Scientist: The target is Hfq, a bacterial RNA-binding protein. Its sequence is MAKSQINVQDQFLNKVRKEKIWVNVQLTTGKELEGYITSFDNFSLILKSSTDQLIYKHAISCISPYDKTGKFQTFEEKPGT

The starting antibody Fv is VH: QVQLLESGAELARPGASVKLSCKASGYTFTAYNMQWVRQRPGQGLEWIGAIYLPFDLIRYSQKFKGKATLTADTSSSTASMQLSSLASEDSAVYYCARTLLVDTYWGQGTSVTVSS VL: DIQMTQSPSSLSASLGGKVTITCKANQDIFDKLAWYQHKPGKGPRLLIYYGDELQSGISSRFSGSGSGRDYSFSISNLEPEDAATYYCLQTYSDVWTFGGGTKLEIK

Co-folded model of the target and the binder:
């Protein structure tokens, strides 16, 4: 049975991946990493900068996208179908 | 070099069980997922299940719950699939695949033949 | 499990031609769709991931497009080696689902 739900995390991650938006990833330790999210699944993502890093989602506190002025972006939520 | 060494072809009777193995080398076994897929003669690919090793999670296609049992032995870097209550429709080529996101490596397949 | 409807089930086409195969999911899969080539006696080969991204080492004759629930896959400038069965695969869920497959014959 397919669920018709909005998944805000998947919408956000796919948008930043697809549009190649530079992000800040804050880890639960407080460490901050920056790069492009090039791939992700339910458990992890790849953050690409000068190198590729595999980051497990359970180690992430938040992800903040940048616009061209360095300001935080907000994405509209889309209905799942 | 990444390698998946699959167990050899199996010939089984209806009602029996078989255990297929997929021994990994050339990478950190516990850092990757292991997928299992089959193809019956004249049919398409069917996803059976996966072990998500970094998270100790196992998932099955609804069709294969009760038919397939997935395990992994980290000391030997071996993923295994047991097929139970074999029937003629379980005759197929079975593949294992190591995956992490879009990084994929597929085995060449193991044949299982169930004959009366 | 997420359902994938792939069409057509078979195709016949001429060398140098172009074919297009479609896949429809019964829910949004957020571009988590792959296209595989499968030939008898070999393991499946990943061609396209994320709906439209070409895997390393794969010819640009293969392409993908689509989003949401609806995805397409094309092969241009068909070569004899393209005779195979092609599958879409959704990888959005922890429970993956192949489409039914499309057998391509080169005449």
């Amino acid at each position: 049975m397919a669920k018709s739900q909005i998944n805000v995390q998947d919408q956000f991650l796919n948008k930043v991946r697809k549009e190649k938006i530079w992000v800040n990833v804050q880890l639960t330790t407080g460490k901050e990493l920056e790069g492009y999210i090039t791939s992700f699944d339910n458990f992890s993502l790849i953050l690409k900068s000068s190198t590729d890093q595999l980051i497990y989602k359970h180690a992430i506190s938040c992800i903040s996208p940048y616009d061209k002025t360095g300001k935080f972006q907000t994405f509209e939520e889309k209905p799942g179908t | 070099q990444v390698q998946l060494l699959e167990s050899g072809a199996e010939l089984a009777r209806p009602g029996a069980s078989v255990k297929l193995s997929c021994k990994a080398s050339g990478y950190t076994f516990t850092a990757y997922n292991m997928q299992w897929v089959r193809q019956r003669p004249g049919q398409g690919l069917e996803w059976i299940g996966a072990i998500y090793l970094p998270f100790d999670l196992i998932r099955y296609s609804q069709k294969f719950k009760g038919k397939a049992t997935l395990t992994a032995d980290t000391s030997s870097s071996t993923a295994s699939m047991q097929l139970s209550s074999l029937a003629s429709e379980d005759s197929a080529v079975y593949y294992c695949a190591r995956t992490l996101l879009v990084d994929t490596y597929w085995g060449q397949g193991t044949s299982v033949t169930v004959s009366s | 499990d997420i359902q994938m409807t792939q069409s057509p089930s078979s195709l016949s086409a001429s060398l140098g031609g172009k074919v297009t195969i479609t896949c429809k999911a019964n829910q949004d899969i957020f571009d988590k769709l792959a296209w595989y080539q499968h030939k008898p006696g070999k393991g499946p080969r990943l061609l396209i991931y994320y709906g439209d991204e070409l895997q390393s080492g794969i010819s640009s004759r293969f392409s993908g497009s689509g989003s949401g629930r609806d995805y397409s896959f094309s092969i241009s400038n068909l070569e004899p080696e393209d005779a195979a069965t092609y599958y879409c695969l959704q990888t959005y869920s922890d429970v993956w689902t192949f489409g039914g497959g499309t057998k391509l014959e080169i005449k």

What does the site look like?

Colleague: A helix presents D10, Q11, N14, R17 and K18. Nearby loops and strands supply F40, F43, I46, L54 and Y56. Target residues have no prefix, while H: and L: mark the antibody's heavy and light chains, each numbered sequentially. All structures and outcomes here are model predictions, so experiments might show something different.

Scientist: Each step is compared with the incumbent, the best design so far. What does H:L101->A/L:Y50->F do?

Colleague: It is predicted to impair binding. Originally H:L101 rests against S39, F40, D41 and I46, while L:Y50 lies along R17 and S39 and hydrogen bonds to the F40 backbone. The variant cannot be placed reliably. Lost hydrophobic bulk or the missing hydroxyl could be responsible.

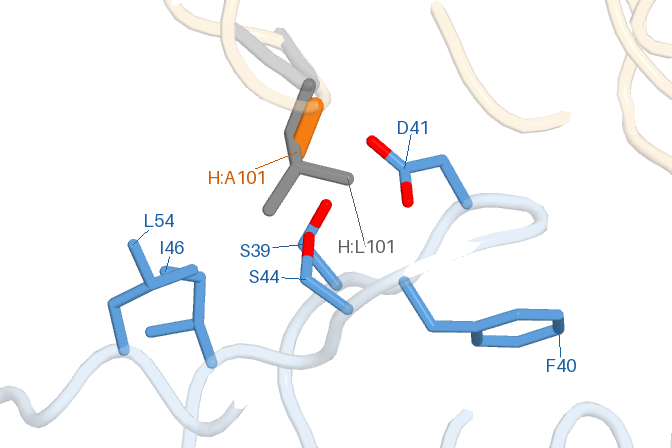
H:L101->A near target F40, D41 and I46, with the old side chain gray, the new one orange and the target blue. These views use one predicted model apiece and draw its polar contacts as dashes; the discussion ignores those that don't recur across predictions.

Scientist: What about H:L100->Y/L:Y92->H?

Colleague: The pair is predicted to be tolerated, with no real gain, so the incumbent stays. In CDR-H3, tyrosine keeps the contact with L54 and adds a hydrogen bond to S44. In CDR-L3, histidine still touches D10 but loses tyrosine's hydrogen bond. L:K32 also trades its bond to the F40 backbone for a salt bridge with D10. These exchanges may roughly cancel.

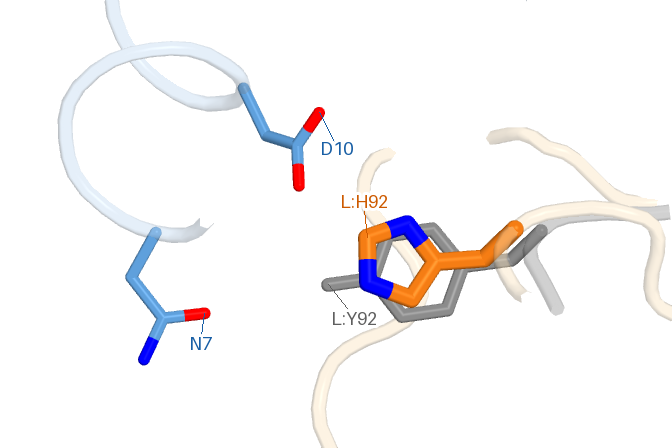
L:Y92->H beside target N7 and D10.

Scientist: And H:Y52->I/L:D31->S?

Colleague: Predicted affinity is far lower. In the incumbent, H:Y52 leans on F43, and L:D31 hydrogen bonds to N14 and forms salt bridges with R17 and K18. The variant's position is uncertain. Neutral serine cannot supply that charge pairing, which is a plausible cause, though the isoleucine may contribute.

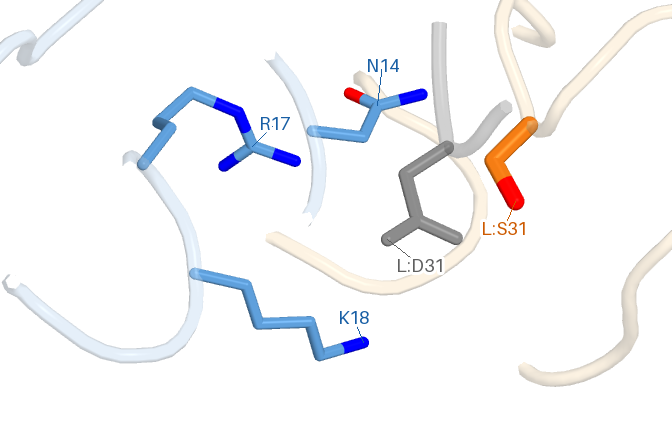
L:D31->S with target N14, R17 and K18.

Scientist: How does H:P54->T/L:Y50->K fare?

Colleague: It underperforms in silico, with no dependable binding arrangement. H:P54 only grazes Y56 beforehand, whereas L:Y50 sits against R17. Lysine there could bring like charges together, and replacing proline could loosen CDR-H2. The two effects cannot be separated.

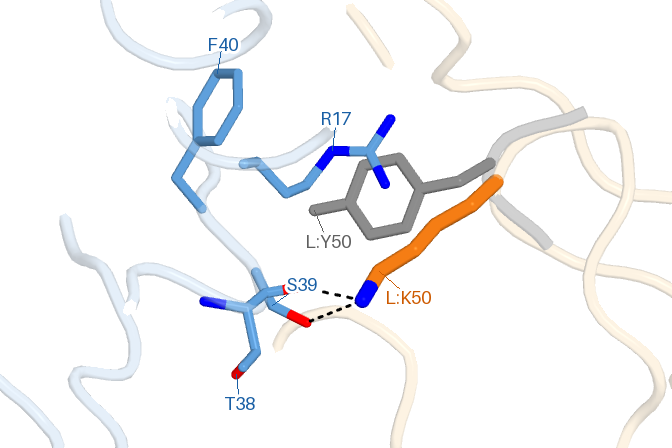
L:Y50->K near target R17, S39 and F40.

Scientist: What happens with L:F30->Y/L:K32->Q?

Colleague: The modelled interface improves, and this becomes the incumbent. Both changes are in CDR-L1. Tyrosine preserves phenylalanine's packing on D10 and Q11 and its backbone hydrogen bond to N14. It adds packing on N7 and N14, plus a hydrogen bond to the N7 backbone. Glutamine stays against F40, though without lysine's hydrogen bond in this model. The added hydroxyl is an appealing explanation, but removing a positive charge near a basic helix might also help.

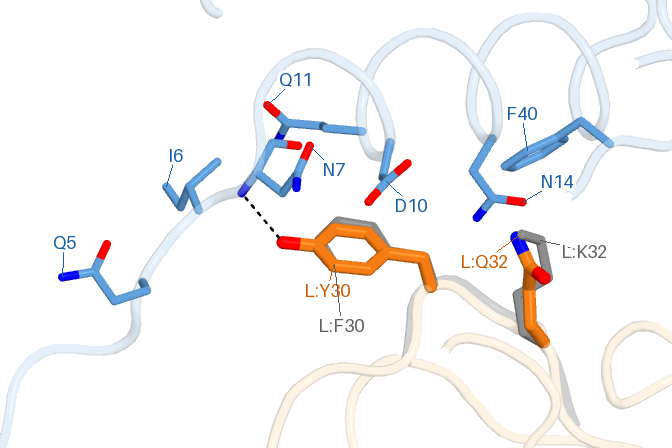
L:F30->Y/L:K32->Q with target N7, D10, Q11, N14 and F40.

Scientist: From there, what does L:Q32->M/L:Y50->E give?

Colleague: Lower predicted affinity. Methionine touches F40 just as glutamine does. In CDR-L2, glutamate forms a salt bridge with R17 and a hydrogen bond to S39, but loses tyrosine's bond to the F40 backbone. Stripping water from a carboxylate may cost more than the new pairing repays, or methionine may suit its polar surroundings poorly.

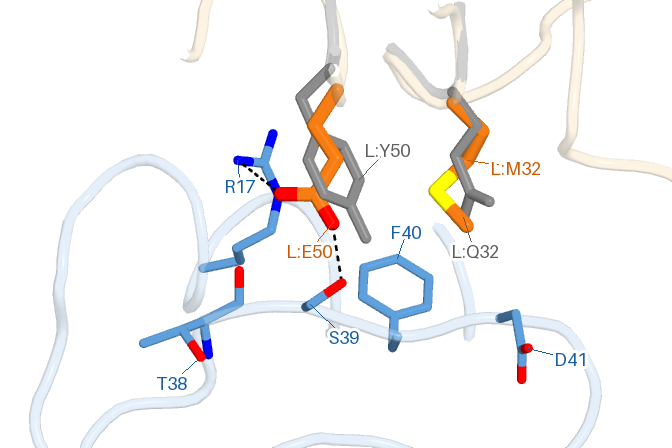
L:Q32->M/L:Y50->E around target R17, S39 and F40.

Scientist: And H:L100->F alone?

Colleague: It is predicted to be damaging. Leucine only brushes L54 in the incumbent, while phenylalanine settles against both I46 and L54. The contacts do not explain the loss, and they show that more packing need not make a better design.

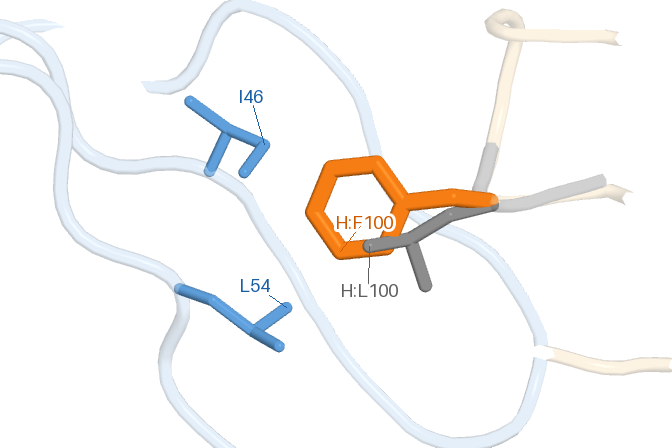
H:L100->F beside target I46 and L54.

Scientist: What comes of H:L101->E/L:Y30->E?

Colleague: The modelled interface deteriorates sharply, and no placement is trustworthy. One glutamate replaces the leucine lying against F40, D41 and I46, and the other replaces the ring covering N7, D10, Q11 and N14. Each trades a packing surface for a negative charge near a target aspartate, so either could be unfavorable.

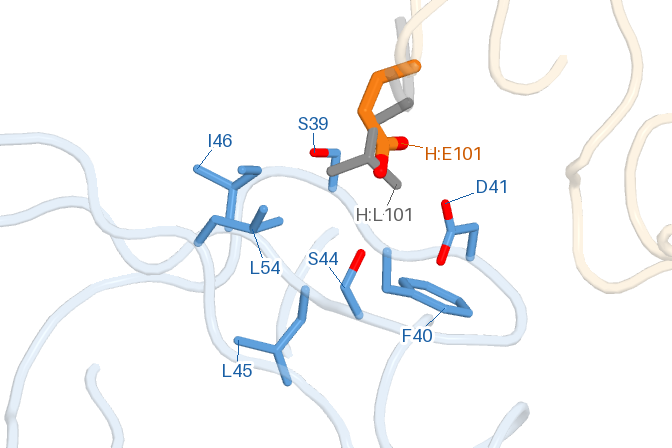
H:L101->E near target F40, D41 and I46.

Scientist: How about L:D31->V?

Colleague: It is predicted to impair binding severely. The complex becomes too uncertain to read new contacts, but valine's side chain can neither hydrogen bond to N14 nor pair with R17 and K18. This lone change suggests that the aspartate is an anchor, and that its loss could account for the earlier result with serine.

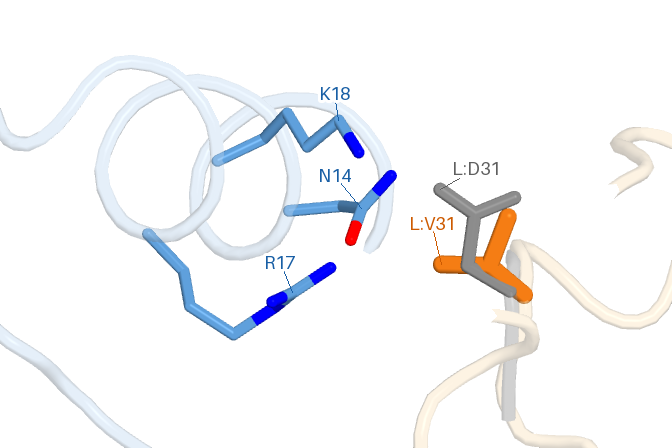
L:D31->V with target N14, R17 and K18.

Scientist: What does H:Y52->L/H:P54->K do?

Colleague: It is predicted to be advantageous, and both CDR-H2 changes enter the incumbent. Leucine takes over tyrosine's contact with F43, and lysine lies against Y56, as proline does in the preceding incumbent. With the same partners, the gain has no evident cause. Leucine may fit the ring better, or lysine's long chain may suit the face of Y56.

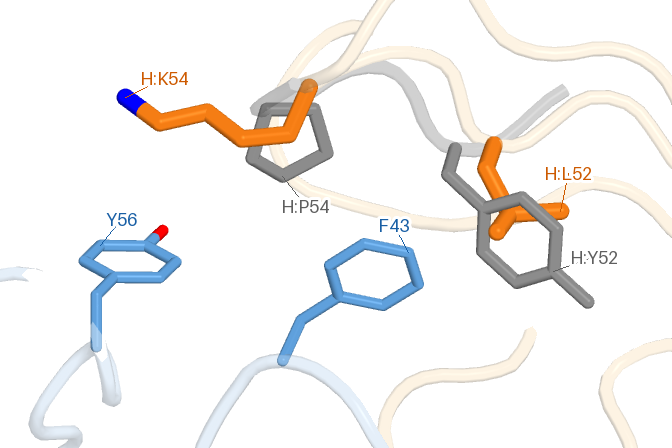
H:Y52->L/H:P54->K against target F43 and Y56.

Scientist: And L:Y30->T?

Colleague: Predicted affinity is lower. Threonine retains the backbone hydrogen bond to N14, but the packing along the helix and the bond to N7 disappear. L:D31 loses its salt bridge with R17, and L:Q32 loses a hydrogen bond that it makes to the F40 backbone in this incumbent. L:Y50 gains contact with F40, apparently too little compensation. The large ring may help position the whole loop.

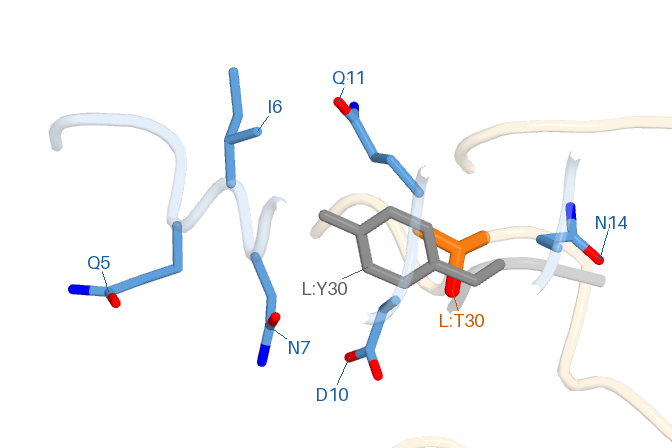
L:Y30->T beside target N7, D10, Q11 and N14.

Scientist: What is the outcome of L:Y50->L?

Colleague: It outperforms the incumbent in silico and replaces it. Leucine keeps the packing on R17, while giving up the S39 contact and the hydrogen bond to the F40 backbone. That bond is therefore dispensable here. A compact nonpolar group may fit better against arginine's aliphatic stem, although the contacts alone do not account for the gain. The earlier phenylalanine, lysine and glutamate all came with other changes, so they are not clean comparisons.

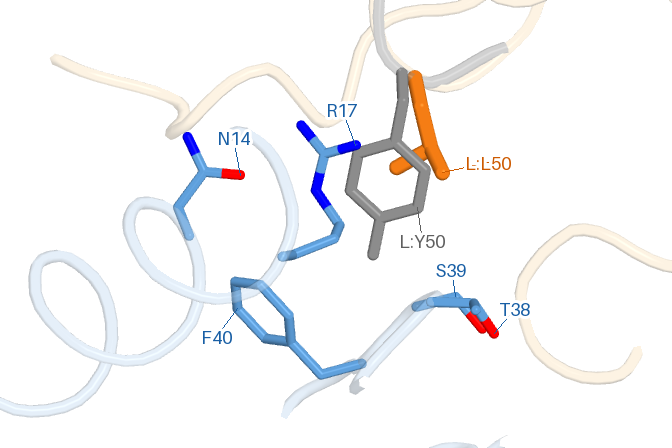
L:Y50->L near target R17, S39 and F40.

Scientist: What about H:F55->S/H:L100->S?

Colleague: The modelled interface deteriorates greatly. H:F55 packs against both F43 and Y56, whereas serine hardly reaches F43. H:L100 goes from a faint touch on L54 to no persistent contact. Losing the aromatic packing seems the likelier cause, since more contact is lost there, but neither change is isolated.

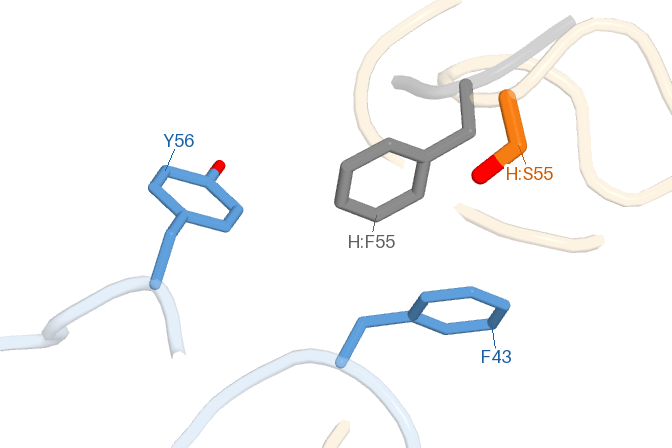
H:F55->S with target F43 and Y56.

Scientist: How does L:Y30->N compare?

Colleague: It underperforms in silico. Asparagine touches N14 and hydrogen bonds to the D10 backbone, but no longer reaches N7 or Q11. L:Y92 lets go of D10, and L:Q32 exchanges its hydrogen bond to F40 for simple packing. New contacts from H:L101 to L45 and from the L:L50 backbone to R17 apparently do not make up for this. As with threonine, a small polar group seems a poor substitute for the ring.

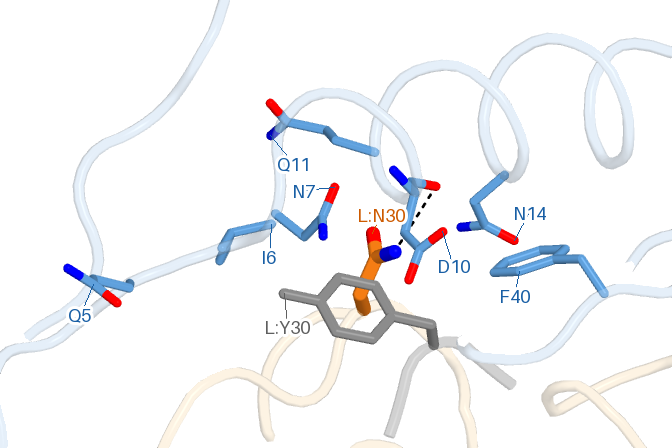
L:Y30->N beside target N7, D10, Q11 and N14.

Scientist: And L:D31->Q?

Colleague: It is predicted to be highly damaging. Glutamine hydrogen bonds to N14 and K18, but cannot form aspartate's salt bridges. L:D52 and L:E53 pair with R17 instead, while L:Y30 loses its hold on N14 and L:Q32 its bond to F40. Together with serine and valine, this suggests that the position needs a negative charge, and perhaps aspartate's short reach.

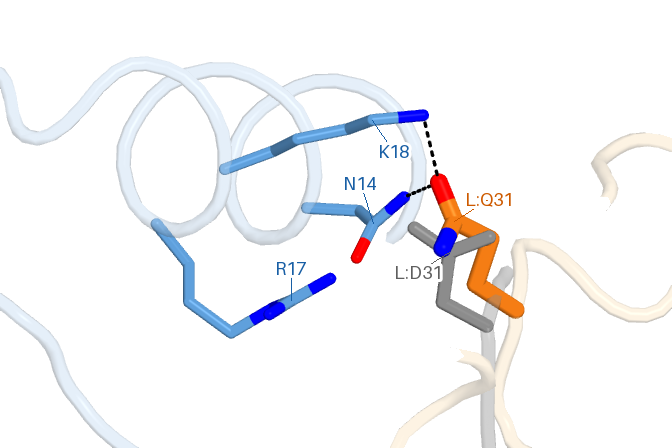
L:D31->Q with target N14, R17 and K18.

Scientist: Which design is best overall?

Colleague: The one carrying H:Y52->L/H:P54->K/L:F30->Y/L:K32->Q/L:Y50->L. Its predicted affinity is far higher than the starting design's, and its interface is modelled with confidence. Its sequence is VH: QVQLLESGAELARPGASVKLSCKASGYTFTAYNMQWVRQRPGQGLEWIGAILLKFDLIRYSQKFKGKATLTADTSSSTASMQLSSLASEDSAVYYCARTLLVDTYWGQGTSVTVSS VL: DIQMTQSPSSLSASLGGKVTITCKANQDIYDQLAWYQHKPGKGPRLLIYLGDELQSGISSRFSGSGSGRDYSFSISNLEPEDAATYYCLQTYSDVWTFGGGTKLEIK

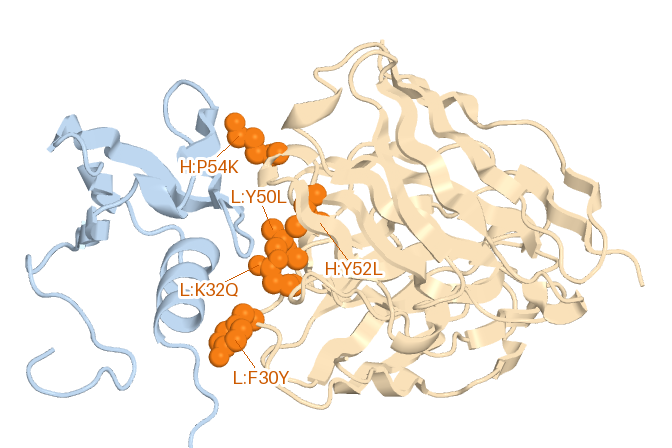
The whole final complex, with the target pale blue, the binder pale orange and side chains that differ from the start as orange spheres.

Scientist: So what does this target want from a binder?

Colleague: Along the helix, the predictions favor aspartate at L:31, facing N14, R17 and K18, and a large ring at L:30, with tyrosine reaching N7. They favor leucine at L:50 against R17. The best design also has glutamine at L:32 bonding to the F40 backbone, with L:Y92 and L:D94 bonding to D10 and N42.

Around F43 and Y56, they favor nonpolar packing from H:L52, H:F55 and H:L57, with H:K54 alongside, and H:L101 covers F40, D41 and I46. Support for these heavy-chain choices is less direct, coming from paired changes or contacts alone.

The predictions argue against neutralizing L:31, shrinking L:30 or putting phenylalanine at H:100. More tentatively, they discourage charge at L:50 and small or acidic replacements for the hydrophobic residues at H:55 and H:101.